Sequence edits to a nanobody designed against a bacterial VapC ribonuclease

The target was the bacterial ribonuclease VapC, with the sequence: MIGLDTNVLVRFLVEDDPDQGRAARALFDRLTEADPGFLSREVMIETVWVLERAYRFDRAQISGALSGLLDAAELVIEAGEDIALALERYRKGGPGMADHMIRIAADRAGCDTVYTFDRKAAAQGDMTLLT

The starting nanobody (both chains numbered sequentially, with no antibody scheme) was: QVQLVETGGGLVQAGGSLRLSCAASGRFLSLYPRAWFRQAPGTEREFVALIDNIGNTDYADSVKGRFVISRDNDKNMAYLQMNSLKSEDTAIYYCGARLGLVPGGLRGAEDYDYWGQGTQVTVSS

Folding the sequences together gives this model.
Amino acid sequence: MIGLDTNVLVRFLVEDDPDQGRAARALFDRLTEADPGFLSREVMIETVWVLERAYRFDRAQISGALSGLLDAAELVIEAGEDIALALERYRKGGPGMADHMIRIAADRAGCDTVYTFDRKAAAQGDMTLLT
Amino acid sequence: QVQLVETGGGLVQAGGSLRLSCAASGRFLSLYPRAWFRQAPGTEREFVALIDNIGNTDYADSVKGRFVISRDNDKNMAYLQMNSLKSEDTAIYYCGARLGLVPGGLRGAEDYDYWGQGTQVTVSS
């Protein structure tokens, strides 16, 4: 099993660099269910941010591509159920992917609430604004 | 590599219905938007419908409200349900697939890297 960094995943998903794109695709072609690639939750969160901010894809496009990765037998995604839930919430609106993941992680830990200074996360991300 | 095979074409009366199927084989198929195009003799391939990874759809104006595209990622299938068929729907229908994220457009035939062999749909009056 091999770990995949954000830039490798981005080159696989976005065909904007011919050399790195070919290298990323060749690597993904070698993955199998028996010898999979690993994607951490940090890589999944960062990939959403890169696709949104650097490439200006919309939330439907981003959540679609990353949800497709969750269905691949050749990939092991850390906290895959939480990632799937975060992507669905992200697609529907509210704060960014990281804030959705923060709220979900807090739920898993049994937290009563999450405090934030971010007004959007408080209003739309089921968090409590700290004033 | 992705391979695509269309089935379900045939002869049908005007006003009738037909369901086309597109079987895909290859790797990471859940990441491929799927599309249907069609081609009548002497014309270029015309966009019919597309469906992205999560089920968002787009249709050509000429088929909107009559055709329904869908996909089944567990079976690596895409479908085109064609209702209220008209003689102008007569064509060879092609399934297309494209890996990756493409801002702006998947309506052009040039946006798709993989194609099936096509299946003939003939609508008689």

Nothing was measured at the bench, and all structures and effects on binding were computed.

For the Phe28Tyr and Leu31Phe variant, predicted affinity fell relative to the starting design, which remained the reference. In the binder's first loop, CDR1, Phe28 had packed against target Phe12, Phe28, Ala72, Glu74 and Leu75, and Leu31 against target Phe12, Ala65, Gly68 and Leu69. The variant could not be placed reliably, so its contacts were unknown. This largely hydrophobic surface may have had little room for a hydroxyl or another ring.

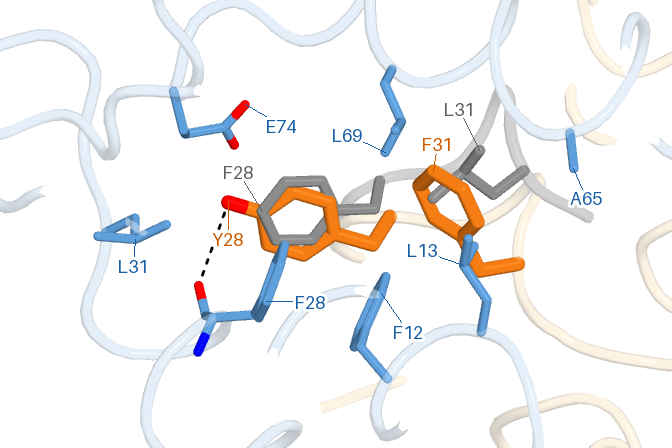
Phe28Tyr and Leu31Phe near target Phe12, Phe28, Ala65 and Leu69, with old side chains gray, new ones orange and target residues blue. Dashes in these pictures mark polar contacts in a single prediction; the text goes by what most predictions agree on, which may be fewer bonds.

With Arg27Lys and Leu99His, modelled affinity was higher, and this variant became the reference. In CDR1, Lys27 kept arginine's hydrogen bonds to the backbone of target Asp29 and Leu31 and its contact with Glu74, while adding packing on Asp29. In CDR3, Leu99 had rested on target Phe12 and Arg25. His99 did too, but also reached Glu15 and hydrogen-bonded to the Phe12 backbone. A polar ring plausibly suited these charged surroundings, although neither edit was tested alone.

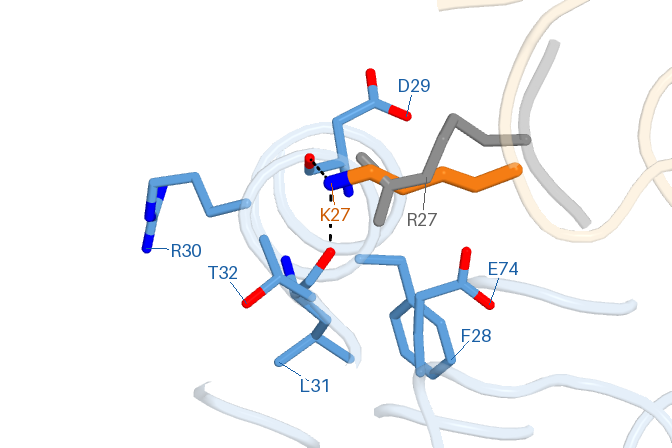
Arg27Lys beside target Asp29, Leu31 and Glu74.

Against the reference, Lys27Asn with Leu101Tyr was predicted to lose on binding. The shorter, neutral Asn27 dropped the hydrogen bond to target Asp29. In CDR3, Leu101 had packed on target Leu51, Phe57, Gln61 and Ala65, with a backbone hydrogen bond to Leu13. Tyr101 added hydrogen bonds to target Gln61 and the Glu15 backbone but packed only on Phe57. These bonds, and a new salt bridge from binder Asp113 to target Arg25, apparently did not offset the losses.

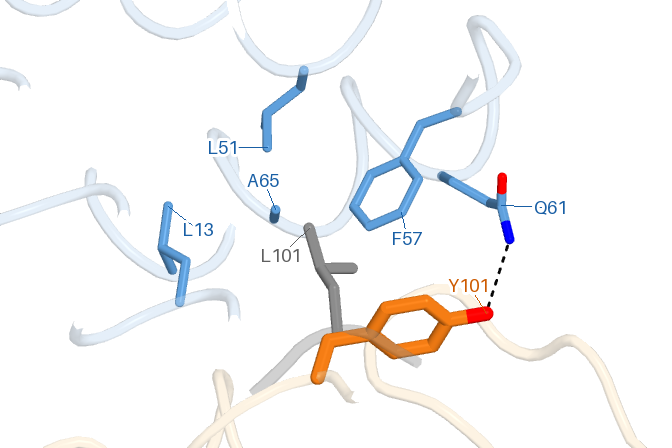
Leu101Tyr among target Leu13, Leu51, Phe57, Gln61 and Ala65.

Together, Phe28Gly and Val102Tyr sharply lowered predicted binding, and no dependable complex emerged. In CDR3, Val102 had only grazed target Phe57 and Gln61, whereas glycine removed the ring that had filled the hydrophobic patch around target Phe12 and Phe28. That removal seemed the likelier cause.

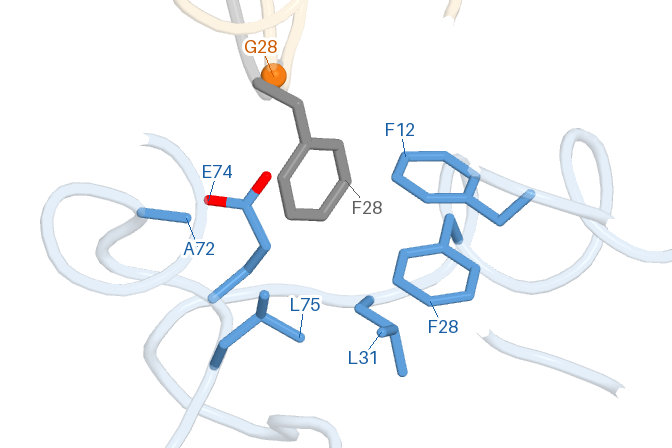
Phe28Gly near target Phe12, Phe28, Ala72 and Leu75.

After Tyr32Trp and Pro103Arg, the binder showed a computed gain in affinity and became the reference. Tyr32 in CDR1 had made no consistent contact, but the larger tryptophan reached target Phe12 and Leu13. Arg103 in CDR3 kept proline's packing on target Phe57 and extended it to Arg56. The added packing may have outweighed three losses: binder Ser30's hydrogen bond to target Gly68, binder Arg98's salt bridge to target Glu15, and binder Leu101's contact with target Leu51.

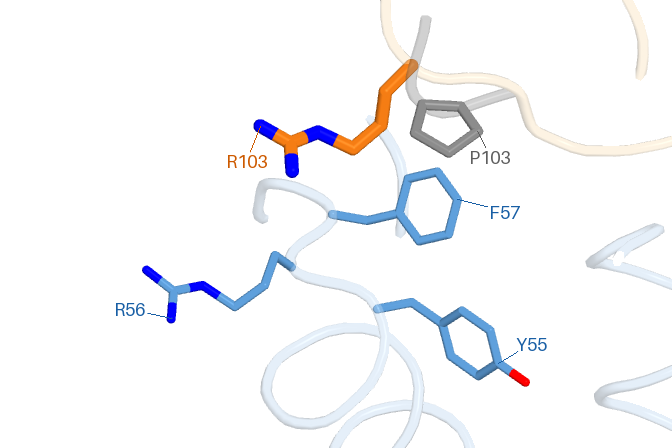
Pro103Arg beside target Tyr55, Arg56 and Phe57.

For the Trp32Tyr and His99Gly variant, predicted affinity fell steeply. Tyr32 still touched target Leu13 but traded packing on Phe12 for a hydrogen bond to its backbone. His99 had lain against target Glu15 and Arg25, whereas glycine merely brushed Phe12 and Glu15. Both edits thinned the packing, and glycine may also have loosened CDR3.

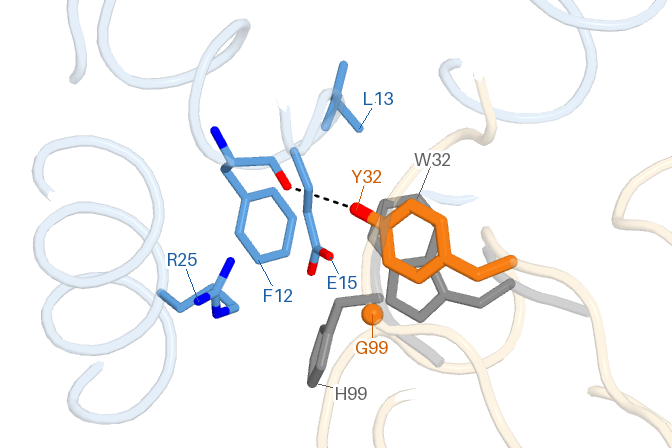
His99Gly and Trp32Tyr near target Phe12, Leu13, Glu15 and Arg25.

With Lys27Arg and His99Leu, which restored two starting residues, modelled affinity was lower than the reference's. Arg27 added a hydrogen bond to the target Phe28 backbone and packing on Asp29, but Leu99 made only marginal contact with target Glu15 and Arg25. This pointed to position 99 as the more probable source of the loss.

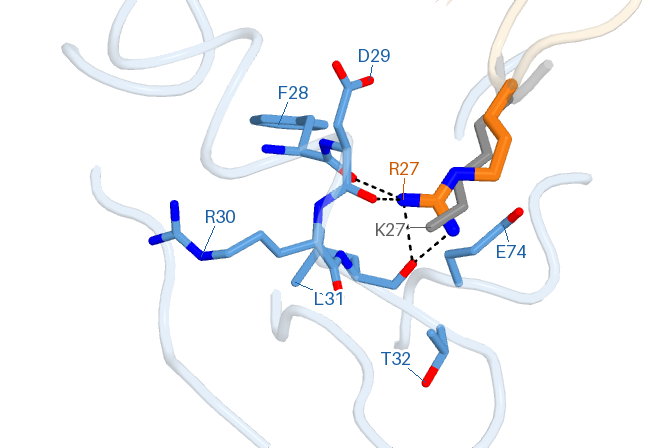
Lys27Arg beside target Phe28, Asp29, Leu31 and Glu74.

Against the reference, Phe28Arg with Arg103His was expected to lose heavily on binding. Binder Arg28 still packed on target Phe12 and Phe28 and formed a salt bridge with Glu74, but it left Ala72 and Leu75. His103 stayed on target Phe57 and exchanged packing on Arg56 for a hydrogen bond to the Tyr55 backbone. A charge was probably a poor substitute for a ring in the hydrophobic patch, even with an acidic partner nearby.

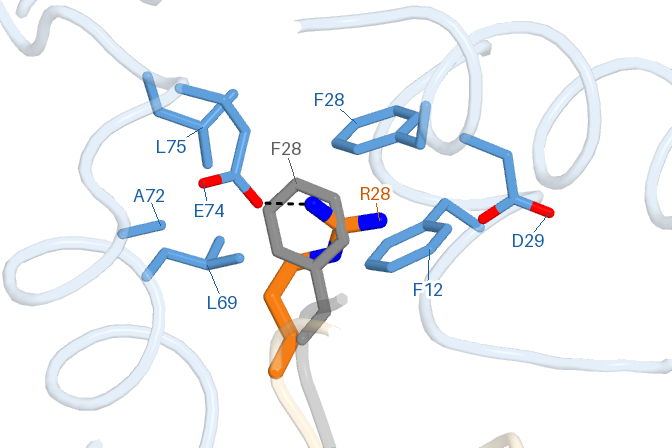
Phe28Arg among target Phe12, Phe28, Ala72, Glu74 and Leu75.

Combined, Arg98Lys, His99Gly and Arg103Ile lowered predicted binding. In CDR3, Lys98 formed a salt bridge with target Glu15, which Arg98 had scarcely reached. Ile103 kept target Phe57 and touched Tyr55 in place of Arg56. Gly99 again gave up histidine's packing on target Glu15 and Arg25, which may have cost more than the salt bridge returned.

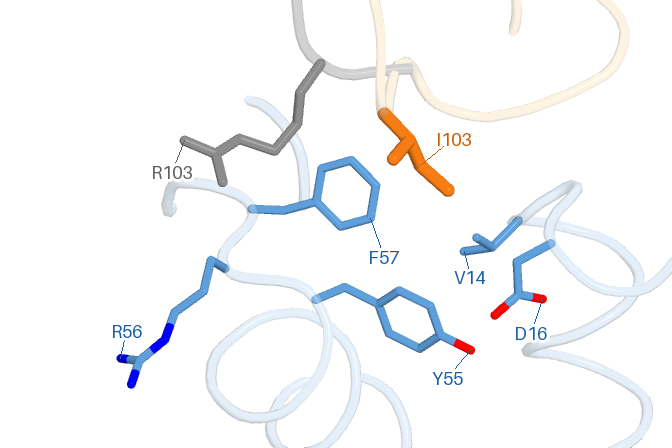
Arg103Ile near target Tyr55, Arg56 and Phe57.

After Phe28Tyr, Asn53Gln and Ile54Tyr, the binder showed a large computed loss in affinity. Tyr28 hydrogen-bonded to target Glu74 and the target Phe28 backbone but, like arginine, lost Ala72 and Leu75. In CDR2, Gln53 lost asparagine's hydrogen bond to the target Gly64 backbone. Tyr54 kept isoleucine's packing on target Ala60, added Gly64 and hydrogen-bonded to both backbones. Elsewhere, binder Leu101 traded target Ala65 for Leu51 and Gln61, and binder Trp32 left target Phe12. New hydrogen bonds again seemed not to repay disturbed hydrophobic packing.

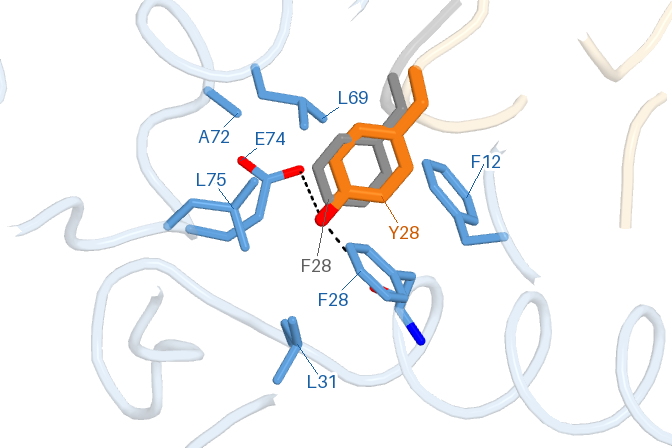
Phe28Tyr among target Phe12, Phe28, Ala72, Glu74 and Leu75.

For the Lys27Arg, His99Gly and Val102Ile variant, predicted affinity fell markedly. Arg27 turned the contact with target Glu74 into a salt bridge, and Ile102 made a backbone hydrogen bond to target Gln61. However, Gly99 hardly touched the target, and binder Arg103 lost target Arg56. All three Gly99 variants had fared worse, suggesting that the position needed a side chain.

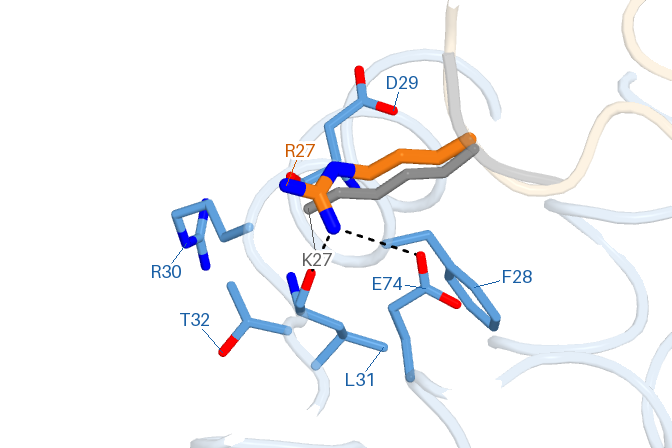
Lys27Arg beside target Asp29, Leu31 and Glu74.

With Gly100Gln and Arg103Tyr, modelled affinity was lower. Gly100 in CDR3 had only skimmed the target, whereas glutamine packed on target Val14 and Glu15 and hydrogen-bonded to the latter. Binder His99 also gained a hydrogen bond to target Arg25. Tyr103, however, held no lasting contact where arginine had covered target Arg56 and Phe57. That loss, or reduced backbone freedom at position 100, could have explained the result.

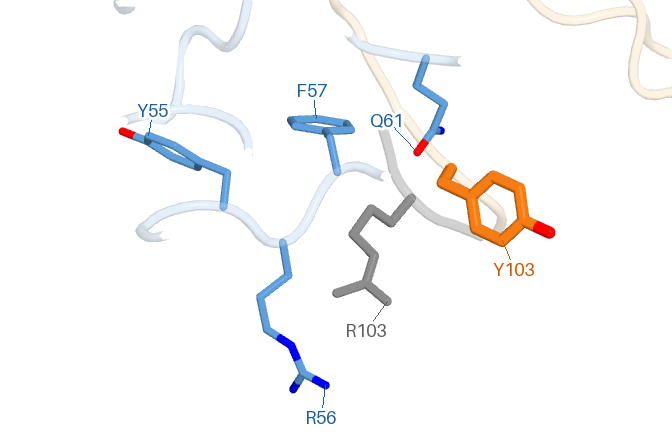
Arg103Tyr near target Tyr55, Arg56, Phe57 and Gln61.

Against the reference, Ser30Arg with Val102Tyr and Ala109Pro was predicted to win on binding by a wide margin, and all three edits were carried forward. Ser30 in CDR1 had only grazed target Gly68, while the long, positive arginine packed on target Asp71 and formed a salt bridge with it. Tyr102 remained as peripheral as valine, and CDR3 position 109 had no stable contact before or after, so direct contacts did not explain any benefit from these two. Binder Asp113 gained a salt bridge to target Arg25, and binder Ile54 and Leu101 gained packing on target Gln61 and Leu13, respectively, although binder Arg103 left target Arg56. The salt bridges were plausible contributors, and proline may have stiffened the loop.

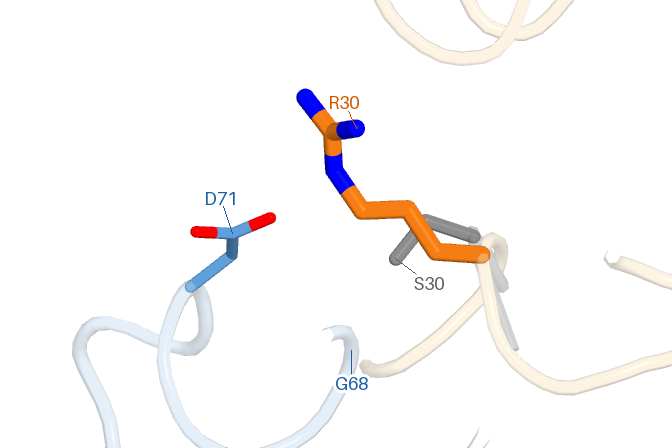
Ser30Arg beside target Gly68 and Asp71.

Jointly, Gly100Phe and Asp113Glu greatly lowered predicted binding. Phe100 packed on target Ala65, where glycine had lain loosely by Leu13 and Val14. In CDR3, Glu113 lost aspartate's salt bridge to target Arg25 yet stayed near the like-charged Glu15. Binder Leu101 gained packing, but binder Arg30 lost its salt bridge, and binder Leu31 and Trp32 both left target Phe12. The bulky ring may have shifted the binder and displaced CDR1.

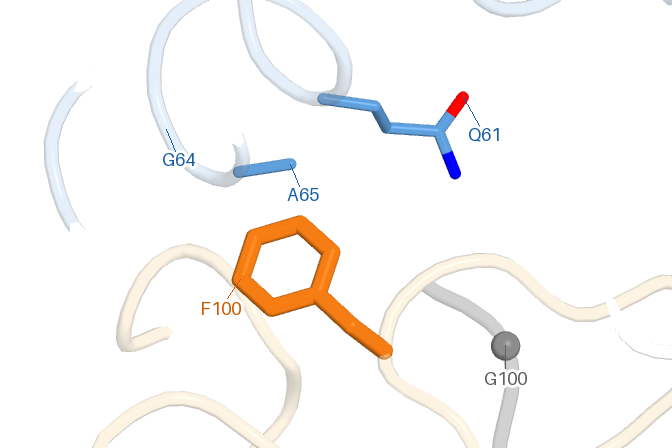
Gly100Phe near target Gln61, Gly64 and Ala65, with the old binder superimposed on the new pose.

After Gly100Met and Leu101Phe, the binder showed a large computed loss in affinity. Met100 packed on target Leu13 and Ala65, and Phe101 extended leucine's packing to target Val14, Leu51, Gln61 and Ile62. However, the backbone hydrogen bond from binder position 101 to target Leu13 disappeared, as did binder Trp32's contact with Leu13 and binder Asp113's salt bridge. The extra bulk probably prevented CDR3 from seating as before.

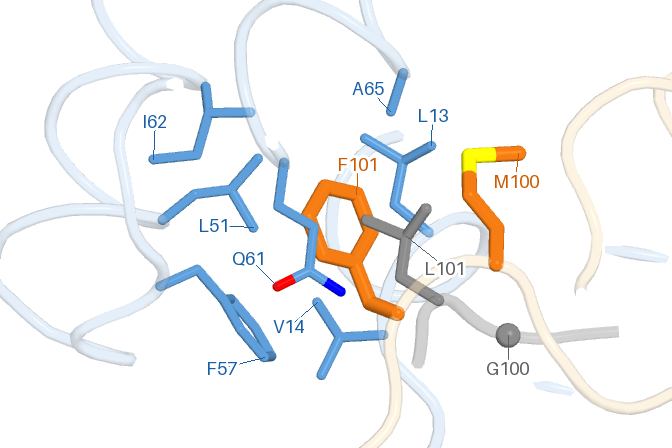
Leu101Phe and Gly100Met among target Leu13, Leu51, Phe57, Ile62 and Ala65.

The best design carried Arg27Lys, Ser30Arg, Tyr32Trp, Leu99His, Val102Tyr, Pro103Arg and Ala109Pro. It had a confidently modelled interface and was predicted to bind far better than the starting nanobody. Its sequence was: QVQLVETGGGLVQAGGSLRLSCAASGKFLRLWPRAWFRQAPGTEREFVALIDNIGNTDYADSVKGRFVISRDNDKNMAYLQMNSLKSEDTAIYYCGARHGLYRGGLRGPEDYDYWGQGTQVTVSS

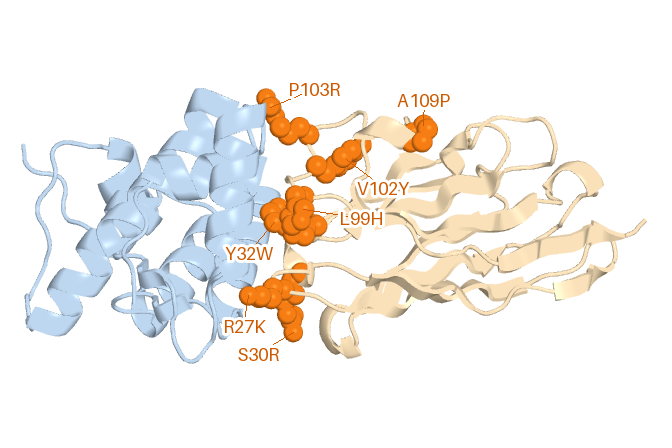
The final complex, with the target pale blue, the binder pale orange and side chains that differ from the start as orange spheres.

Because edits always came in groups, preferences at single positions were inferences. The predictions favored a hydrophobic core in which binder Phe28, Leu31 and Trp32 surrounded target Phe12, with binder Phe28 also reaching target Ala72 and Leu75. In CDR3, they favored glycine at 100 and leucine at 101, the latter packed on target Phe57 and Ala65 with its backbone bonded to Leu13. Binder Ile54 added packing on target Ala60 and Gln61.

Around this core, the predictions favored polar and charged binder residues: Lys27 at the backbone of target Asp29 and Leu31, Arg30 paired with target Asp71, His99 against target Glu15 and Arg25, Asp113 paired with target Arg25, and Arg103 along target Val14, Tyr55 and Phe57. They disfavored polar groups or glycine at binder position 28, glycine at 99, larger residues at 100 and aromatic rings at 101. Extra contacts were generally not worth having when they came at the expense of existing packing or backbone hydrogen bonds.